# Side chains at the interface of a minibinder and SsrA-binding protein

The target was the SsrA-binding protein of Nostoc sp., which works with tmRNA to rescue stalled bacterial ribosomes. The binding site lay across several beta strands and their adjoining loops, a surface that mixed hydrophobic side chains, exposed backbone and positively charged residues. The binder was a helical protein of 90 residues.

Target sequence: MSDKSESYKVITDNRQARYLYEILETFEAGIQLTGTEVKSIRAGKVNLQDGYALLRDGEIWLINAHISPYNASGQYFNHEPRRTRKLLLHRQEIRKLIGKVEQQGLTLVPLKMYLKRGWVKVSIALGKGKKLHDKRESLKRRQDQRDMQRAMKNY

Starting binder sequence: SLDEFFTVNGQKQFAIKLYEAADNEDFRDLAEGVMQDDDLAREVGRILRAGDYDALQEVMRRVALEHGNSEEDAEEIAREYREKAEEYLQ

Computed backbone of the complex, before any changes:
């Protein structure tokens, strides 16, 4: 076995995702980045809390993750903080995820971003909502209120 | 176009294709390095525009070594990167 560096540094952990979802399976993804994004990530200026992963056209994308502008580069060479970013998985992994997300109603969420042997990686999870019942109940209450209001207005 | 291939973005797109097709994790990490390092992507593009495949192999071997591969593994994955680039440009 190669005595390859086990250098591993967590940059950010999406604790909200772990609170909201039962984690069924995790995947290590690469991510396509700009140079200013890498610099900001290495400085810890990333937040995954609002992020999610989306499958489209056989590809997987990280949506709405926030990577702060890199101040030392000046304004001309910075990235859009919440731009959509391509995640990189093996094609077989992508095929597996497509089936599970579509057939089982599961959600893909970023759990953490980390450096592994100097490269940025994202851990994504296939999750089932822990609070789906509470969210459904809240939406049902709002819908019931709307239905009641419409019925009263019509009469 | 070949001119676009040699740009930073072109090299990153090429590296994405290599990453997605490869089974060797150390090679995938090497390709990912091109995707995450604008200076590396620019250097690789310049080297490939000049047709200097020996220089490409040496740059990729150095990168692999810097990121924890053994000398044997670094040589293997650097040669693979060179071979894929040669194949693409034929």
């Amino acid at each position: 076995m190669s005595d390859k560096s086990e250098s591993y540094k967590v940059i950010t952990d999406n604790r909200q995702a772990r609170y909201l979802y039962e984690i069924l399976e995790t995947f290590e993804a690469g991510i396509q980045l700009t140079g200013t994004e890498v610099k900001s990530i290495r400085a810890g200026k990333v937040n995954l809390q609002d992020g999610y992963a989306l499958l489209r056209d056989g590809e997987i994308w990280l949506i709405n993750a926030h990577i702060s502008p890199y101040n030392a580069s000046g304004q001309y060479f910075n990235h859009e903080p919440r731009r959509t970013r391509k995640l990189l998985l093996h094609r077989q992994e992508i095929r597996k995820l497509i089936g599970k997300v579509e057939q089982q109603g599961l959600t893909l969420v970023p759990l953490k971003m980390y450096l592994k042997r100097g490269w940025v990686k994202v851990s994504i999870a296939l999750g089932k909502g822990k609070k789906l019942h509470d969210k459904r109940e809240s939406l049902k209450r709002r819908q019931d209120q709307r239905d009641m209001q419409r019925a009263m207005k019509n009469y | 176009s070949l001119d676009e291939f040699f740009t930073v973005n072109g090299q990153k797109q090429f590296a994405i294709k290599l990453y997605e097709a490869a089974d060797n994790e150390d090679f995938r990490d090497l390709a990912e390095g091109v995707m995450q390092d604008d200076d590396l992507a620019r250097e690789v593009g310049r080297i490939l525009r000049a047709g200097d495949y020996d220089a490409l192999q040496e740059v990729m071997r150095r990168v692999a070594l810097e990121h924890g591969n053994s000398e044997e593994d670094a040589e293997e994955i650097a040669r693979e990167y060179r071979e894929k680039a040669e194949e693409y440009l034929q």

All structures and outcomes described here were predicted by computer, and none has been tested experimentally.

In the starting design, binder helix 2 lay against target Gln32, Lys86 and Leu88. Helix 3 crossed the strands, reaching target Ile31 and Trp119 through Lys121, while the end of helix 5 met the target loop at Arg117 and Gly118. Each mutant carried one substitution and was compared with the baseline, meaning the best design up to that point.

## Around the target's N-terminus and Arg117 loop

Ser70→Asn changed a binder residue in the loop after helix 5 that had no consistent contact with the target. The mutant scored about level with the baseline, so serine stayed. Asn70 only grazed target Ser2, probably too little to matter. Elsewhere, a hydrogen bond appeared between binder Tyr19 and the backbone of target Gly30.

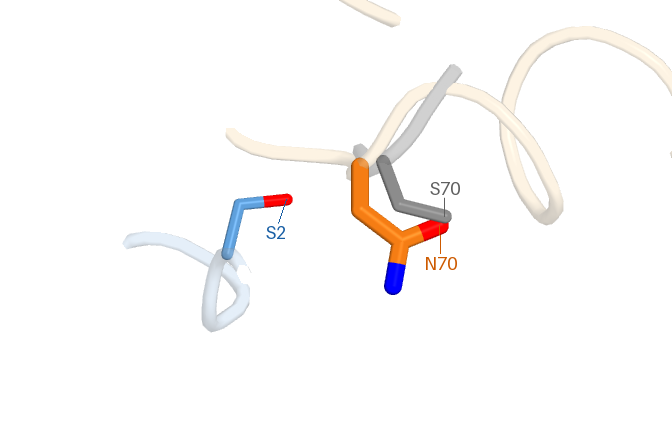
Ser70→Asn near target Ser2, with the old side chain in gray, the new one in orange and the target in blue. The close-ups each come from a single predicted structure, whose polar contacts are dashed; the text follows the consensus of the predictions, so the two can differ.

His67→Leu replaced a helix 5 histidine that hydrogen-bonded to the backbone of target Arg117 and rested against Gly118 and Trp119. The calculation disfavored this mutant. It could not be placed on the target with confidence, so its contacts were unknown. A leucine side chain cannot form hydrogen bonds, which suggested that the link to Arg117 mattered.

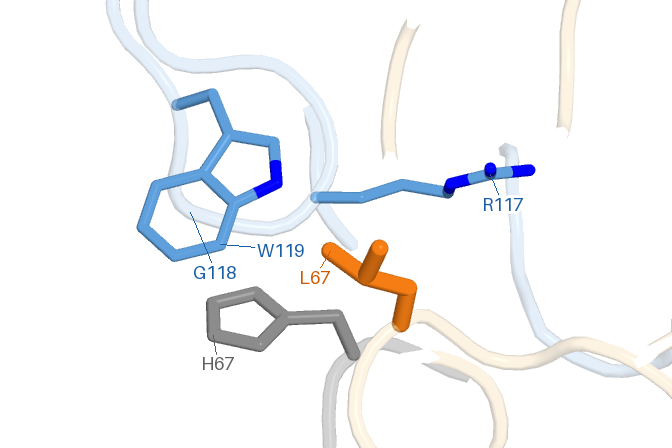
His67→Leu with target Arg117, Gly118 and Trp119.

In binder helix 3, Asp26→Glu lengthened an acidic side chain that formed a salt bridge with target Lys4. Predicted binding was essentially unchanged, and aspartate was retained. Glu26 gave up the bridge and merely brushed target Arg117. The pairing with Lys4 was probably worth little, as is common for salt bridges near a chain end.

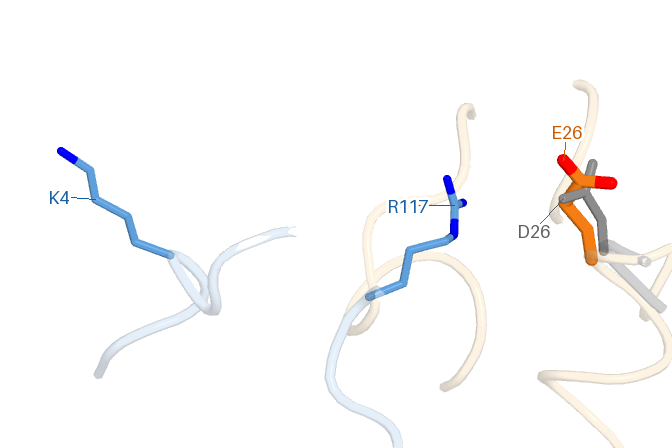
Asp26→Glu with target Lys4 and Arg117.

His67→Phe put a different ring in place of the histidine that touched target Arg117, Gly118 and Trp119. This mutant scored below the baseline and was set aside. No reliable arrangement of the complex emerged. Phenylalanine is flat and aromatic but lacks histidine's nitrogens, so a ring alone appeared insufficient here.

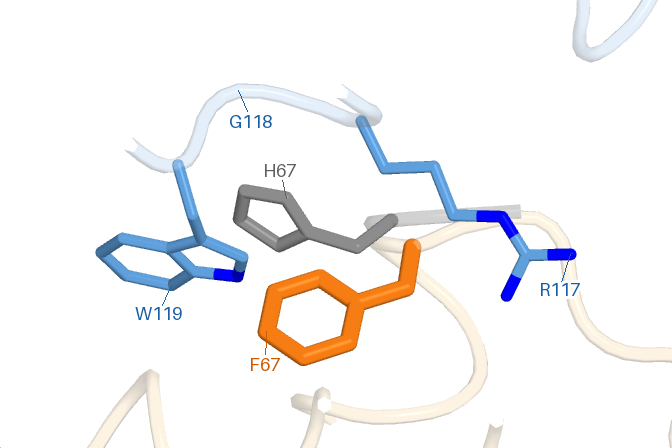
His67→Phe beside target Arg117, Gly118 and Trp119.

## Helix 3 against the strands

Gly33→Leu added a side chain where binder helix 3 had only glancing contact with target Trp119. The mutant was expected to be a weaker binder, and glycine was kept. Its position on the target was uncertain, leaving no contacts to interpret. One plausible reason was crowding, since glycine lets a helix approach a surface more closely than leucine does.

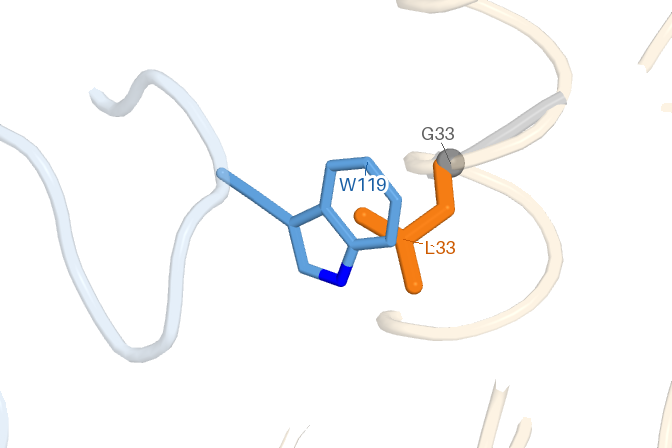
Gly33→Leu near target Trp119, with the mutant superimposed on the baseline's pose.

One turn along the helix, Gln36→His altered a residue that hydrogen-bonded to the backbones of target Ile31 and Val120 while nestling against Leu33 and Val120. The substitution was disfavored and dropped. The prediction gave no trustworthy placement for this mutant. Glutamine's amide can donate and accept hydrogen bonds at once, and the more rigid histidine ring probably could not reproduce that geometry.

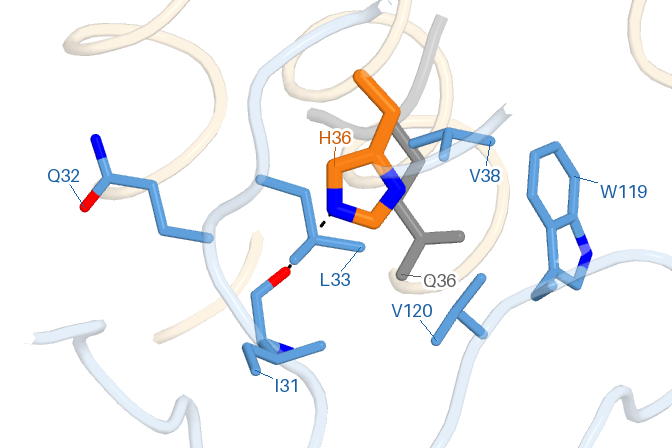
Gln36→His among target Ile31, Gln32, Leu33, Val38, Trp119 and Val120.

## The loop after helix 5

Asn69→Phe exchanged a small polar loop residue, hydrogen-bonded to target Lys4, for an aromatic one. The mutant scored far above the baseline and took its place. Phe69 lay against target Arg117 and Trp119. An aromatic ring suits both an indole and the flat, charged end of arginine, and this packing likely outweighed the lost hydrogen bond. Other contacts shifted too: binder Asp29 lost its salt bridge to target Arg117 and binder Val63 left Trp119, while binder Tyr19 and Glu20 gained hydrogen bonds to the target backbone.

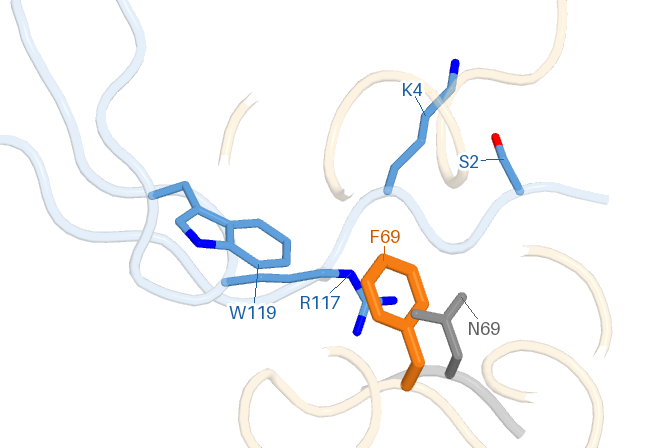
Asn69→Phe with target Ser2, Lys4, Arg117 and Trp119.

## The middle of the site and the His90 edge

Glu32→Leu removed a charge from binder helix 3. In the baseline, the glutamate lay against target Gly30 and Lys121, formed a salt bridge with that lysine and hydrogen-bonded to the Ile31 backbone. The calculation favored the mutant, which became the baseline, carrying Phe69 with it. Leu32 kept the packing against Gly30 and Lys121 without either polar interaction. Burying a carboxylate means stripping away its water, and leucine may have covered the same surface without that cost.

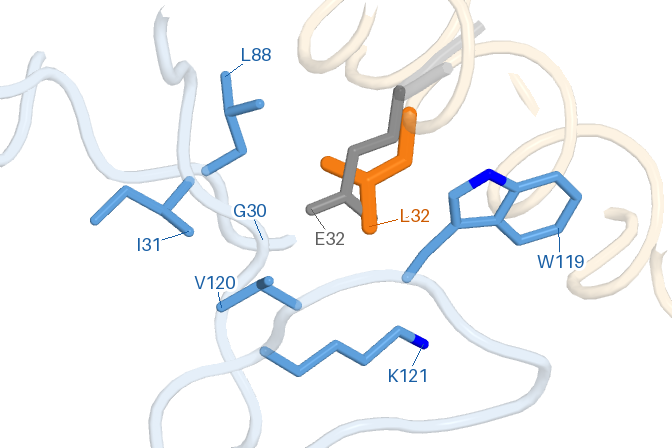
Glu32→Leu facing target Gly30, Ile31, Leu88 and Trp119 through Lys121.

Ala22→Ser added a hydroxyl in the loop between binder helices 2 and 3, where alanine lightly touched target His90. The calculation had no real preference, so alanine remained. Ser22 made equally faint contact with His90, and its hydroxyl apparently found no useful partner.

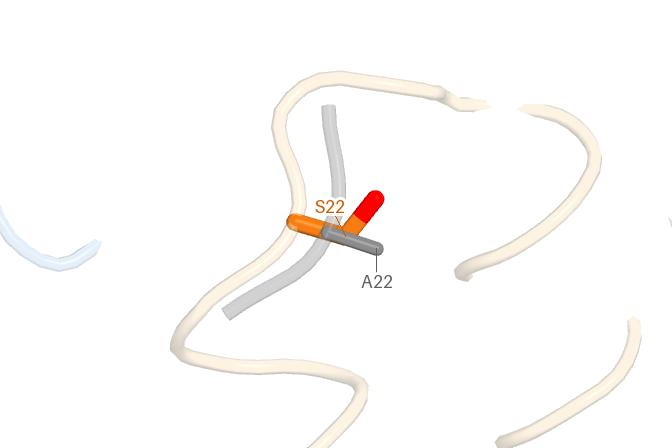
Ala22→Ser in the binder loop, with no target residue near enough to be drawn.

## Helices 5 and 4 at the target's loops

His67→Leu was next made in the baseline containing Leu32 and Phe69. Here the histidine was hydrogen-bonded to target Arg117 through both its backbone and its side chain, and it contacted Gly118 and Trp119. The mutant was expected to be a much weaker binder, and histidine stayed. Leu67 sat against Arg117 and Trp119, but the hydrogen bonds were gone. Binder Gly68 also lost its backbone hydrogen bond to Arg117, and binder Phe69 lost contact with Trp119. The histidine therefore seemed to hold the neighboring binder loop in position.

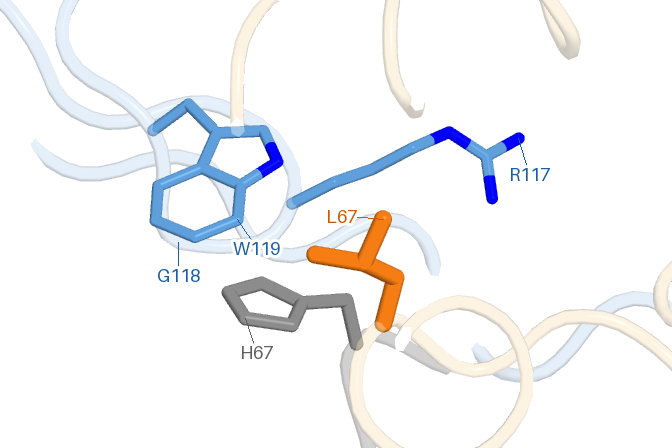
His67→Leu in the Leu32 and Phe69 background, with target Arg117, Gly118 and Trp119.

In binder helix 4, Asp38→Ala trimmed a side chain that hydrogen-bonded to the backbone of target Gly35. This mutant scored much like the baseline and was not carried forward. Ala38 had no lasting contact with the target. Binder Lys12 lost its hydrogen bond to target Leu33, while binder Tyr19 and Ala22 gained bonds to target Gly30 and His90, respectively. Either the Gly35 bond contributed little or these shifts offset its loss.

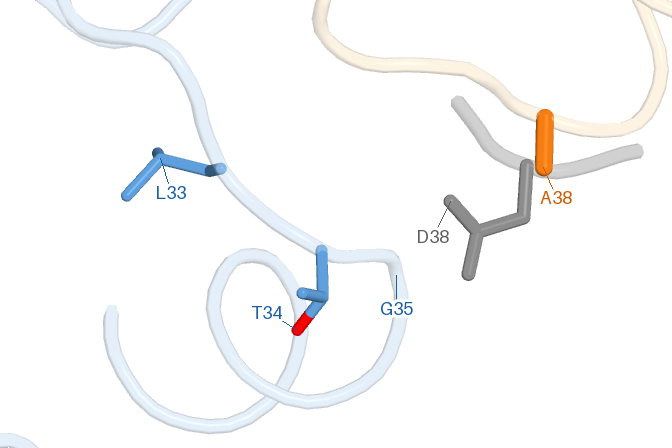
Asp38→Ala beside target Leu33, Thr34 and Gly35.

## The surface around target Leu88

Glu20→Met placed a flexible nonpolar side chain in binder helix 2, where glutamate leaned on target Leu88. Predicted binding hardly moved, and the baseline stood. Met20 lay against target Arg91 instead, perhaps trading one modest contact for another of similar value.

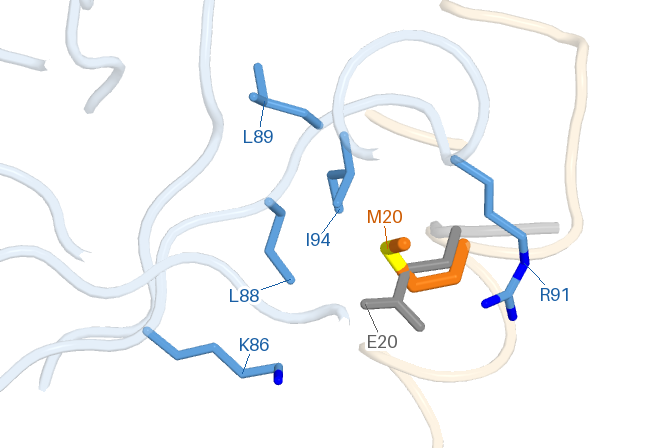
Glu20→Met with target Lys86, Leu88, Leu89, Arg91 and Ile94.

Met35→Val shortened a binder helix 3 residue that touched target Leu88. Expected to be a stronger binder, this mutant became the baseline, with Leu32 and Phe69 retained. Val35 contacted target Gln32 as well as Leu88, and hydrogen bonds formed from binder Tyr19, Glu20 and Ala22 to target Gly30, Arg91 and His90, respectively. The compact valine may have let the helices settle more snugly. The Tyr19 and Ala22 bonds had also appeared in neutral mutants, so they were unlikely to be the whole explanation.

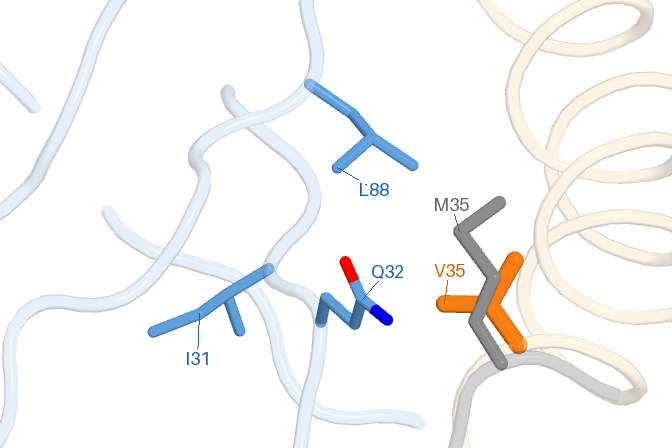
Met35→Val with target Ile31, Gln32 and Leu88.

Leu32→Tyr enlarged the binder residue that covered target Gly30 and Lys121. The mutant scored about the same as the baseline, which kept its leucine. Tyr32 preserved those contacts, reached target Leu88, Trp119 and Val120, and hydrogen-bonded to the Ile31 and Val120 backbones. Meanwhile, binder Lys12 and Tyr19 lost their hydrogen bonds to the target backbone. Accommodating the ring may have cost helix 2 as much as helix 3 gained.

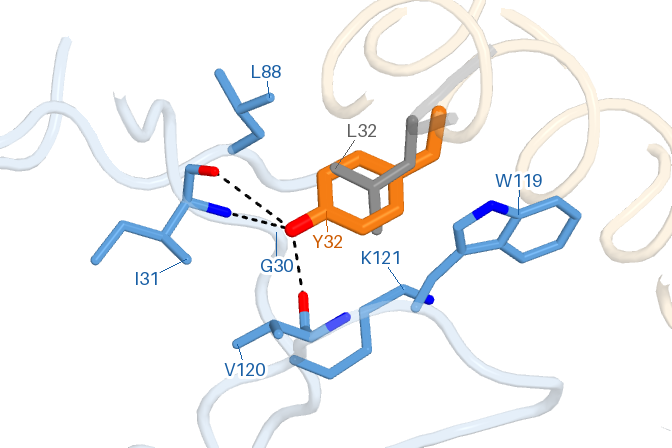
Leu32→Tyr among target Gly30, Ile31, Leu88 and Trp119 through Lys121.

Ile16→Leu moved the branch point of a binder helix 2 side chain that rested on target Gln32 and Leu88. The calculation disfavored the change, and isoleucine stayed. Leu16 touched the same residues and also target Lys86, so the contacts did not explain the result. Isoleucine's shape may simply have fitted this surface better.

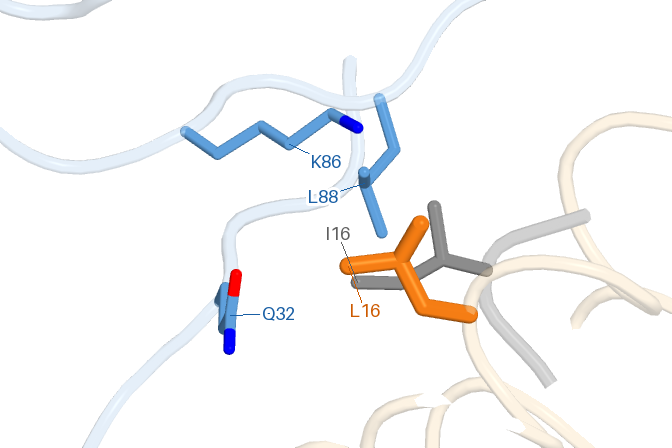
Ile16→Leu against target Gln32, Lys86 and Leu88.

## The whole interface

The best design in the series combined Glu32→Leu, Met35→Val and Asn69→Phe. It scored far above the starting design, and its interface was predicted with confidence.

Final binder sequence: SLDEFFTVNGQKQFAIKLYEAADNEDFRDLALGVVQDDDLAREVGRILRAGDYDALQEVMRRVALEHGFSEEDAEEIAREYREKAEEYLQ

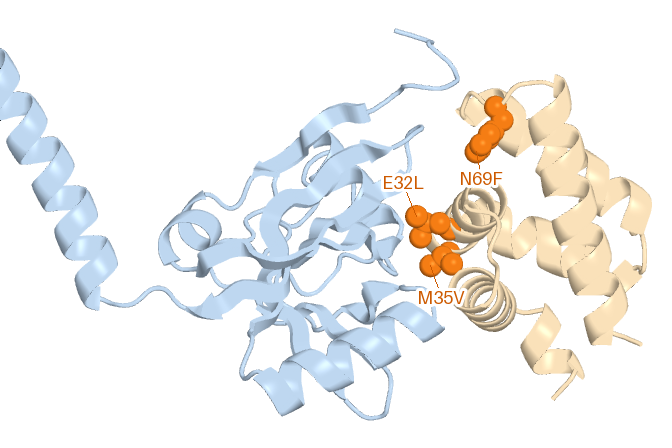
The final complex, with the target in pale blue, the binder in pale orange and the side chains that differ from the start as orange spheres.

For this target, the predictions favored nonpolar packing alongside well-placed hydrogen bonds to exposed backbone. The largest gain came from an aromatic ring at binder position 69, against target Arg117 and Trp119. Position 32 did better with leucine than with glutamate, despite the nearby target Lys121, and tyrosine served about as well as leucine. Over target Gln32 and Leu88, the preferred side chains were beta-branched: valine at binder position 35 and isoleucine at 16.

The predictions also favored keeping binder Gln36, for the backbone of target Ile31 and Val120, and binder His67, for that of Arg117. Binder positions 20, 22, 26, 38 and 70 were indifferent to the one substitution tried at each. The changes to avoid, by these calculations, were nonpolar replacements for His67, histidine in place of Gln36, leucine in place of Ile16, and a bulky side chain such as leucine at Gly33.